# Editing a minibinder against an Actinomycetes carrier domain

The target is a carrier domain-containing protein from Actinomycetes, possibly just one domain of it.

Target sequence: MADVDMTDVDMADGVVLAEWCDVLDVDAPSADDDFFELGGNSLLAVTLIERIESRLGVEVPLEQFFVDGRLGTLLDSARSAGAR

Starting binder: SNPARFKRLITLLKRIAKNLGDREKLATIVREVETAINKFPEAYKRTLMDALAYLKQLVAAPEAERPQYLEKGIDIIVATYYRSLADAKRAANN

Modelled complex:
Amino acid sequence: MADVDMTDVDMADGVVLAEWCDVLDVDAPSADDDFFELGGNSLLAVTLIERIESRLGVEVPLEQFFVDGRLGTLLDSARSAGAR
Amino acid sequence: SNPARFKRLITLLKRIAKNLGDREKLATIVREVETAINKFPEAYKRTLMDALAYLKQLVAAPEAERPQYLEKGIDIIVATYYRSLADAKRAANN
Repeated sequence: MADVDMTDVDMADGVVLAEWCDVLDVDAPSADDDFFELGGNSLLAVTLIERIESRLGVEVPLEQFFVDGRLGTLLDSARSAGAR
Repeated sequence: SNPARFKRLITLLKRIAKNLGDREKLATIVREVETAINKFPEAYKRTLMDALAYLKQLVAAPEAERPQYLEKGIDIIVATYYRSLADAKRAANN
């Protein structure tokens, strides 16, 4: 099924990027950046995911983020959660 | 099941993080955490009770100190979650 609404994908990405930058206090995020290498911790990770879920109305698997904290992976997770 | 039980705990942790300024709500949520932990198998329950102890300290603490107690509780729950994944993998190989 190739009819995923690109506006919904853009909104999901925008929310993830905004919250990532706000939580980590950064302004030039890259898909290869790792949340925990940039100074994130377990509390900030919970905070980040909760904020994303609240704004997008989706469930993002936080347990997977603890295994792989890359921004690109988080973007993929948020897109997939919205498609459900 | 253990995945569902950890998902419930993670949901409750998100609610705690959202409500760090509200002692009454925190007390309610932490009681729900205790109920959720009591449903775990004994293999995980003892360690998860250590996390609960930090979360109870969180409720009693001044607001400025709550984030550090929450971090300690999250760390234990996440470590226990990783252990449960490893245990499930070993069981599947037997």

All structures and binding outcomes here are computed predictions, not measurements.

## Alanine in place of Ile10

Ile10, in the binder's first helix, rests against the target's Leu62. What does shrinking it to alanine do?

The edit is predicted to improve binding greatly, and this design replaces the start as the reference, the best so far, on which trials build. Ala10 still touches Leu62, and binder Lys14 gains a hydrogen bond to the backbone of target Val60. A smaller side chain may let the helix settle more comfortably.

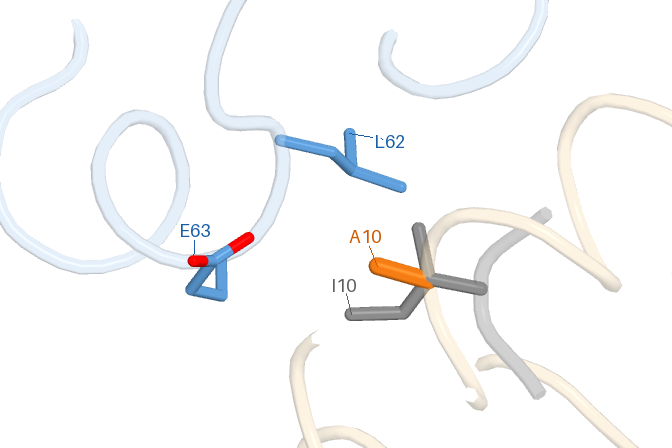
Alanine (orange) in place of Ile10 (gray), with target Leu62 and Glu63 (blue). Throughout, dashed lines are the polar contacts of just the one model drawn; a bond that most other predictions lack is treated as absent in the text.

## Asparagine in place of Tyr81, lysine in place of Tyr82

In the binder's fourth helix, Tyr81 meets target Glu63 and Val67, while Tyr82 lies against target Phe66 and hydrogen-bonds to its backbone. Can asparagine and lysine take over?

The variant is predicted to bind worse, so the reference stays. Asn81 only grazes Glu63, as Lys82 does Phe66, suggesting that the rings cover surface these polar replacements cannot.

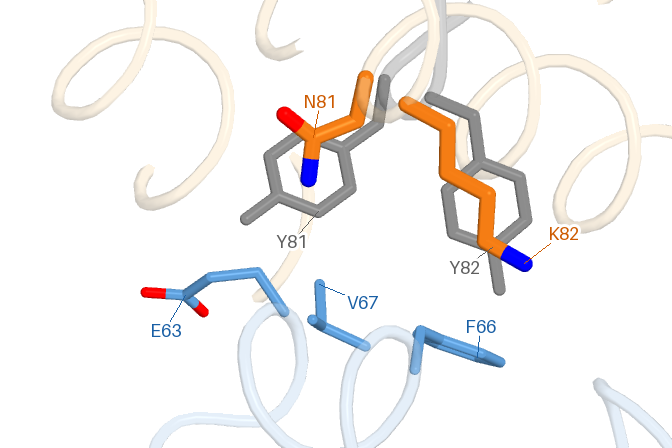
Asparagine and lysine in place of Tyr81 and Tyr82, with target Glu63, Phe66 and Val67.

## Isoleucine in place of Ala10, valine in place of Leu13

Binder Ala10 touches target Leu62, and Leu13, a turn along, brushes target Val46. How do isoleucine and valine fare there?

This is expected to be a much weaker binder and is dropped. Ile10 reaches target Leu62, Glu63 and Phe66, and Val13 sits against Val46. The added contact may reflect crowding, though this trial cannot divide the loss between the edits.

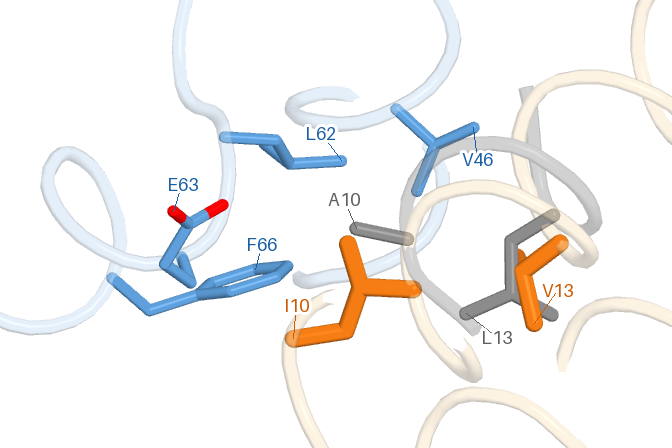
Isoleucine and valine in place of Ala10 and Leu13, with target Val46, Leu62, Glu63 and Phe66.

## Tyrosine in place of Asp75, lysine in place of Leu85

On the binder's fourth helix, Asp75 hydrogen-bonds to target Ser42, and Leu85 skims target Val67. What happens with tyrosine and lysine?

Together they are predicted to impair binding severely, and neither is kept. No reliable bound arrangement emerges, so contacts cannot explain the loss. One possibility is that tyrosine is too bulky beside Ser42.

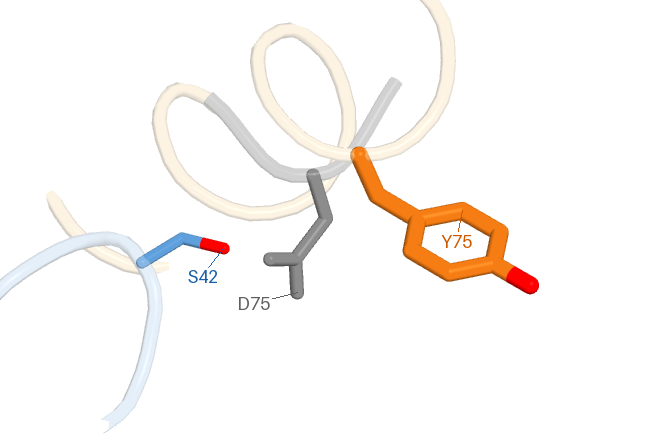
Tyrosine in place of Asp75, with target Ser42.

## Leucine in place of Glu71

Glu71, on the binder's fourth helix, leans on target Leu43. How does a nonpolar leucine compare?

It is predicted to diminish binding, leaving the reference unchanged. Leu71 touches target Asn41, Ser42 and Leu43, a wider reach that does not explain the decline.

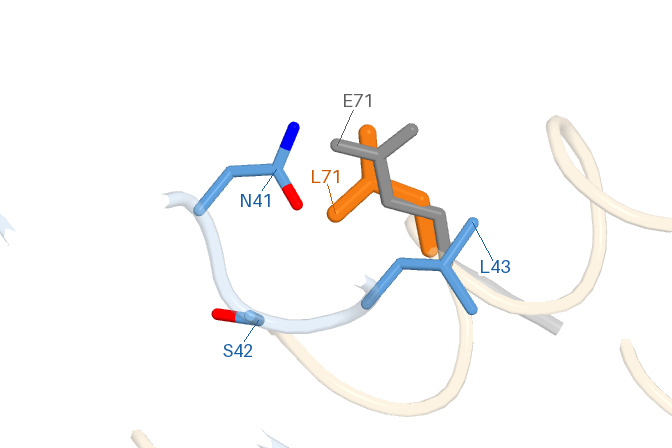
Leucine in place of Glu71, with target Asn41, Ser42 and Leu43.

## Glutamine in place of Tyr82

Binder Tyr82 offers target Phe66 both a ring and a hydrogen bond. Can glutamine serve instead?

The edit is predicted to be harmful and is set aside. Gln82 hardly reaches Phe66 and makes no hydrogen bond to it. Its polar amide is probably a poor partner for an aromatic surface.

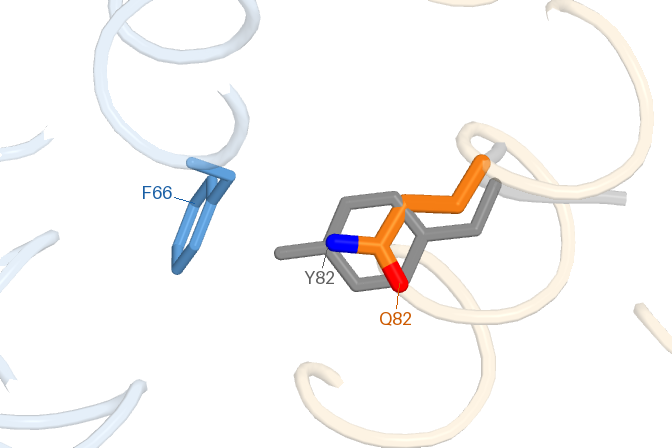
Glutamine in place of Tyr82, with target Phe66.

## Valine in place of Leu13

Binder Leu13 makes only glancing contact with target Val46. What does valine do by itself?

The design is predicted to bind worse, so Leu13 stays. Val13 makes firmer contact with Val46, so the cost may lie within the binder: valine branches near the backbone and generally suits helices less well than leucine.

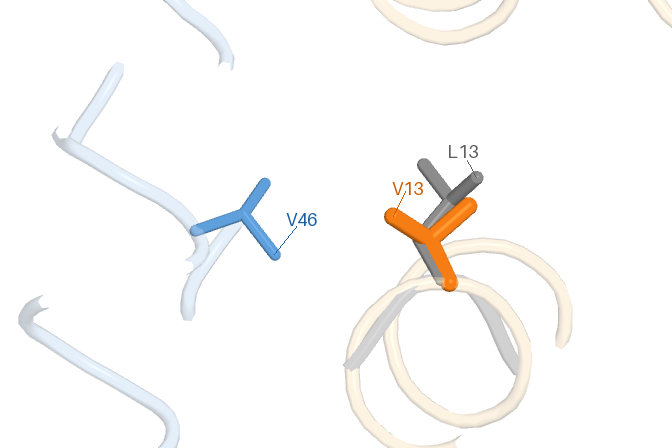
Valine in place of Leu13, with target Val46.

## Valine in place of Ala17

Further along the binder's first helix, Ala17 just reaches target Val46. What does valine do here?

It is predicted to boost binding, and this design becomes the reference. Val17 nestles against target Val46 and Thr47, probably filling space that alanine leaves empty.

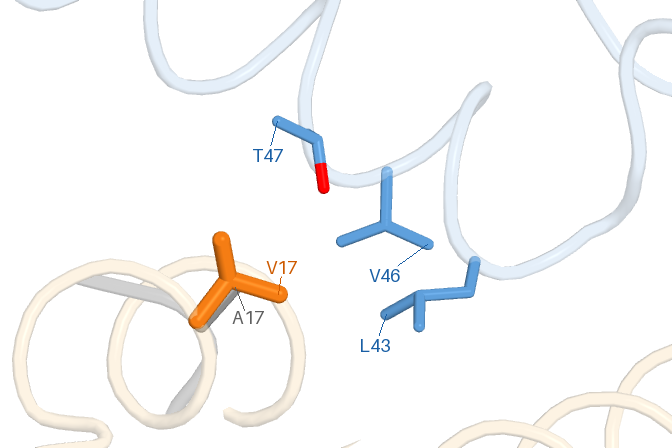
Valine in place of Ala17, with target Leu43, Val46 and Thr47.

## Valine in place of Ile74

Ile74, in the binder's fourth helix, contacts target Ser42, Leu43 and Val46. Does trimming it to valine matter?

The edit is predicted to be harmless but no help, so the reference keeps Ile74. Val74 retains only Ser42, which loses its hydrogen bond with binder Asp75. New links to target Glu63 may compensate: a salt bridge from binder Lys7 and a hydrogen bond to its backbone from binder Tyr81.

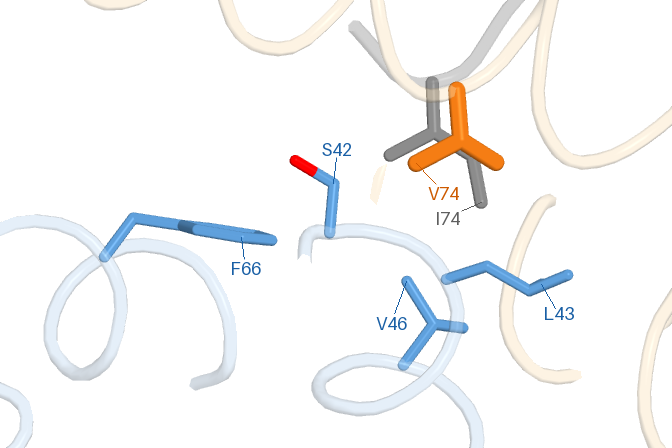
Valine in place of Ile74, with target Ser42, Leu43, Val46 and Phe66.

## Histidine in place of Lys14, asparagine in place of Lys18

Both lysines, on the binder's first helix, lie against target Glu50, and Lys14 also forms a salt bridge with target Glu53. How do histidine and asparagine compare?

The variant is expected to be a far weaker binder and is discarded. Its placement on the target is too uncertain to read contacts from. Removing positive charge opposite an acidic patch is a likely cause, though neither edit is tested alone.

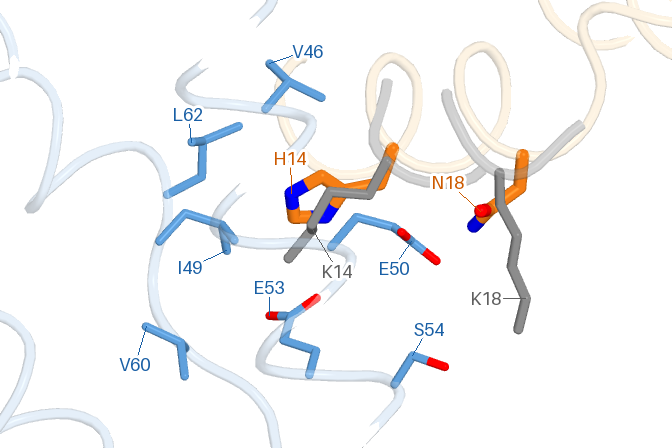
Histidine and asparagine in place of Lys14 and Lys18, with target residues including Glu50 and Glu53.

## Threonine in place of Val17

Binder Val17 sits against target Val46 and Thr47. What if threonine, similarly shaped but polar, takes its place?

Threonine is predicted to impair binding, so Val17 remains. Thr17 keeps Val46 but loses Thr47, while binder Lys18 gains a salt bridge with target Glu50. The site seems to prefer a methyl group to a hydroxyl, which is costly to bury.

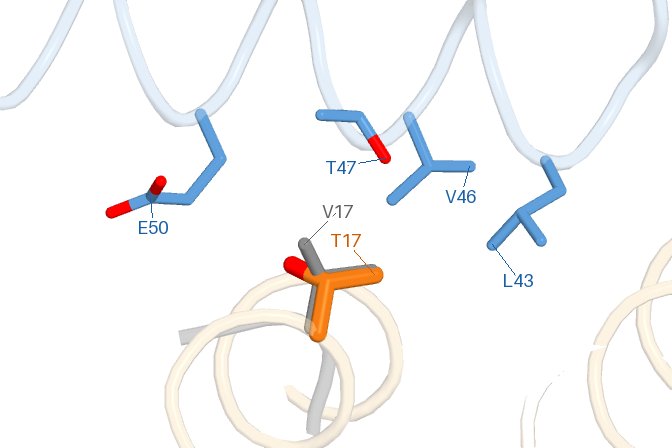
Threonine in place of Val17, with target Leu43, Val46, Thr47 and Glu50.

## Leucine in place of Glu71, alanine in place of Lys89

Binder Glu71 touches target Leu43, while Lys89, further along the same helix, has no lasting target contact. What comes of pairing leucine and alanine there?

The pair is predicted to be helpful, and both edits enter the reference. Leu71 meets target Asn41 and Leu43, and Ala89 has no steady partner. Leu71 alone is predicted to be harmful in the earlier reference, so Ala89 or the presence of Val17 may make the difference. The contacts do not settle it.

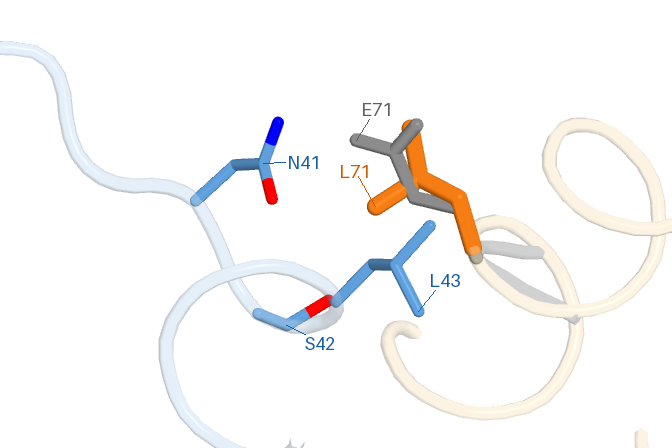
Leucine in place of Glu71, with target Asn41, Ser42 and Leu43.

## Arginine in place of Leu70

Leu70, on the binder's fourth helix, presses against target Leu43. How does arginine fare?

The design is predicted to bind far worse, and the reference stands. Arg70 still touches Leu43, but its charge is probably ill suited to this nonpolar contact.

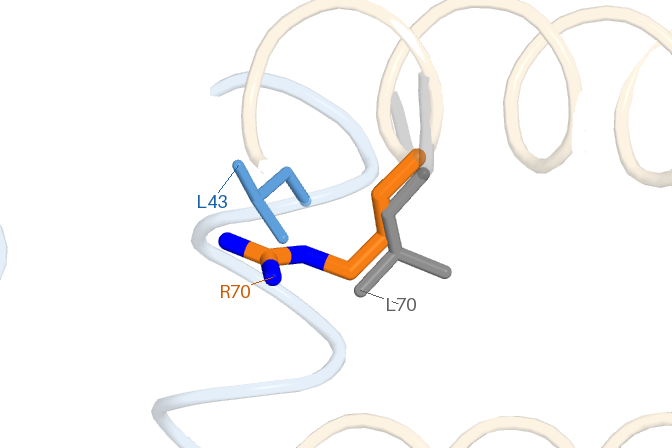
Arginine in place of Leu70, with target Leu43.

## Lysine in place of Ala10

Binder Ala10 rests on target Leu62. What does a long, positively charged lysine do here?

It is predicted to diminish binding sharply, so Ala10 stays. Lys10 trades Leu62 for a salt bridge with target Glu63. Among other shifts, binder Lys14 loses its close fit against target Glu53, and binder Tyr82 moves its hydrogen bond from the backbone of target Phe66 to that of Glu63. As with isoleucine, extra bulk may disturb how the binder sits.

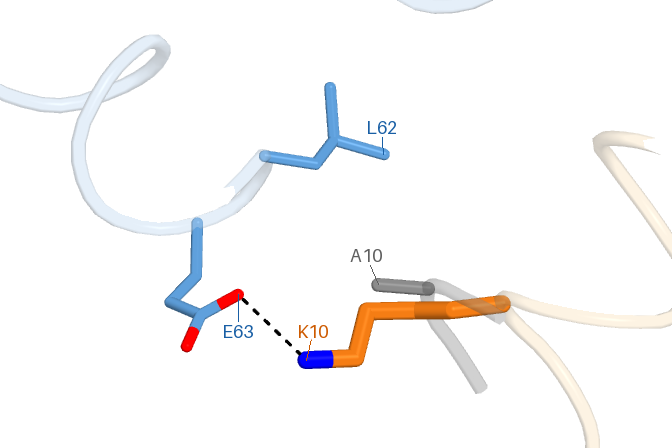
Lysine in place of Ala10, with target Leu62 and Glu63.

## Leucine in place of Val17, phenylalanine in place of Tyr81

Binder Val17 contacts target Val46 and Thr47, and binder Tyr81 contacts target Glu63 and Val67. What follows from leucine and phenylalanine?

The result is expected to be a weaker binder and is not kept. Both positions retain their partners, but Leu17 also reaches target Glu50, which binder Lys14 no longer lies against. Leucine may crowd that lysine, although the missing tyrosine hydroxyl could also matter.

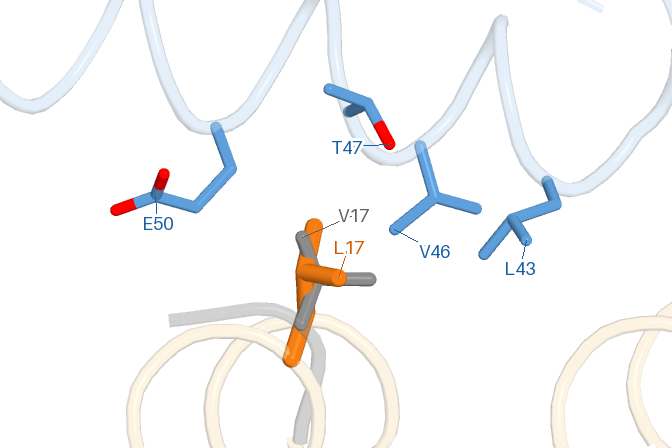
Leucine in place of Val17, with target Leu43, Val46, Thr47 and Glu50.

## Leucine in place of Tyr82

Binder Tyr82 covers target Phe66 and hydrogen-bonds to its backbone. Can leucine stand in?

Binding is predicted to stay about the same, and the reference keeps Tyr82. Leu82 lacks the hydrogen bond and only brushes target Phe66 and Val67. Given glutamine's result, nonpolar bulk may matter more here than that bond.

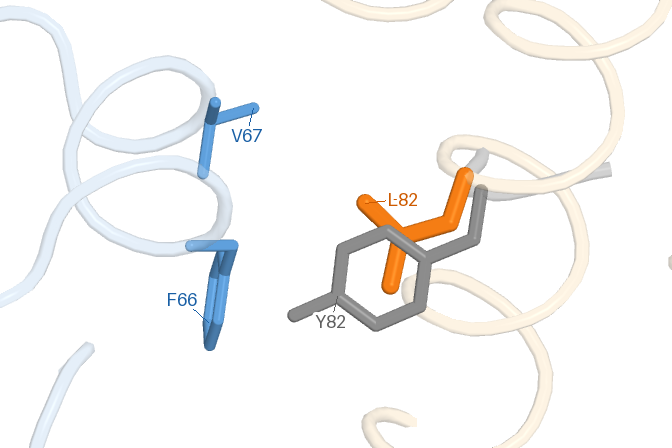
Leucine in place of Tyr82, with target Phe66 and Val67.

## The best design and what the predictions favor

The best design has alanine in place of Ile10, valine in place of Ala17, leucine in place of Glu71 and alanine in place of Lys89. It is predicted to bind far better than the start, with a confidently modelled interface.

Final sequence: SNPARFKRLATLLKRIVKNLGDREKLATIVREVETAINKFPEAYKRTLMDALAYLKQLVAAPEAERPQYLLKGIDIIVATYYRSLADAARAANN

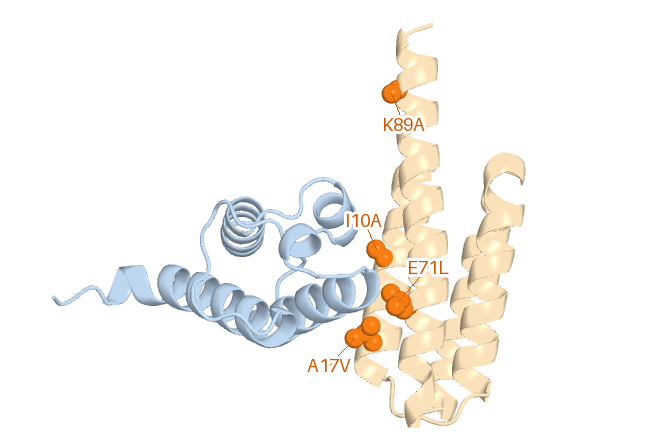
The final complex, with the target pale blue, the binder pale orange and side chains that differ from the start as orange spheres.

The binder's first and fourth helices carry the interface. On the first, the predictions favor a small residue at 10 against target Leu62, leucine over valine at 13, and a compact nonpolar residue at 17 against target Val46 and Thr47. They also favor keeping the lysine pair at 14 and 18 opposite target Glu50 and Glu53.

On the fourth, they favor nonpolar Leu70 against target Leu43 and accept isoleucine or valine at 74. Position 82, beside target Phe66, suits tyrosine or leucine. Support for binder Asp75, Tyr81 and the combination of Leu71 with Ala89 comes only from paired edits.

The predictions argue against bulk at 10, positive charge at 70, and polar replacements such as threonine at 17 or glutamine at 82. An added contact or salt bridge does not by itself mean better predicted binding.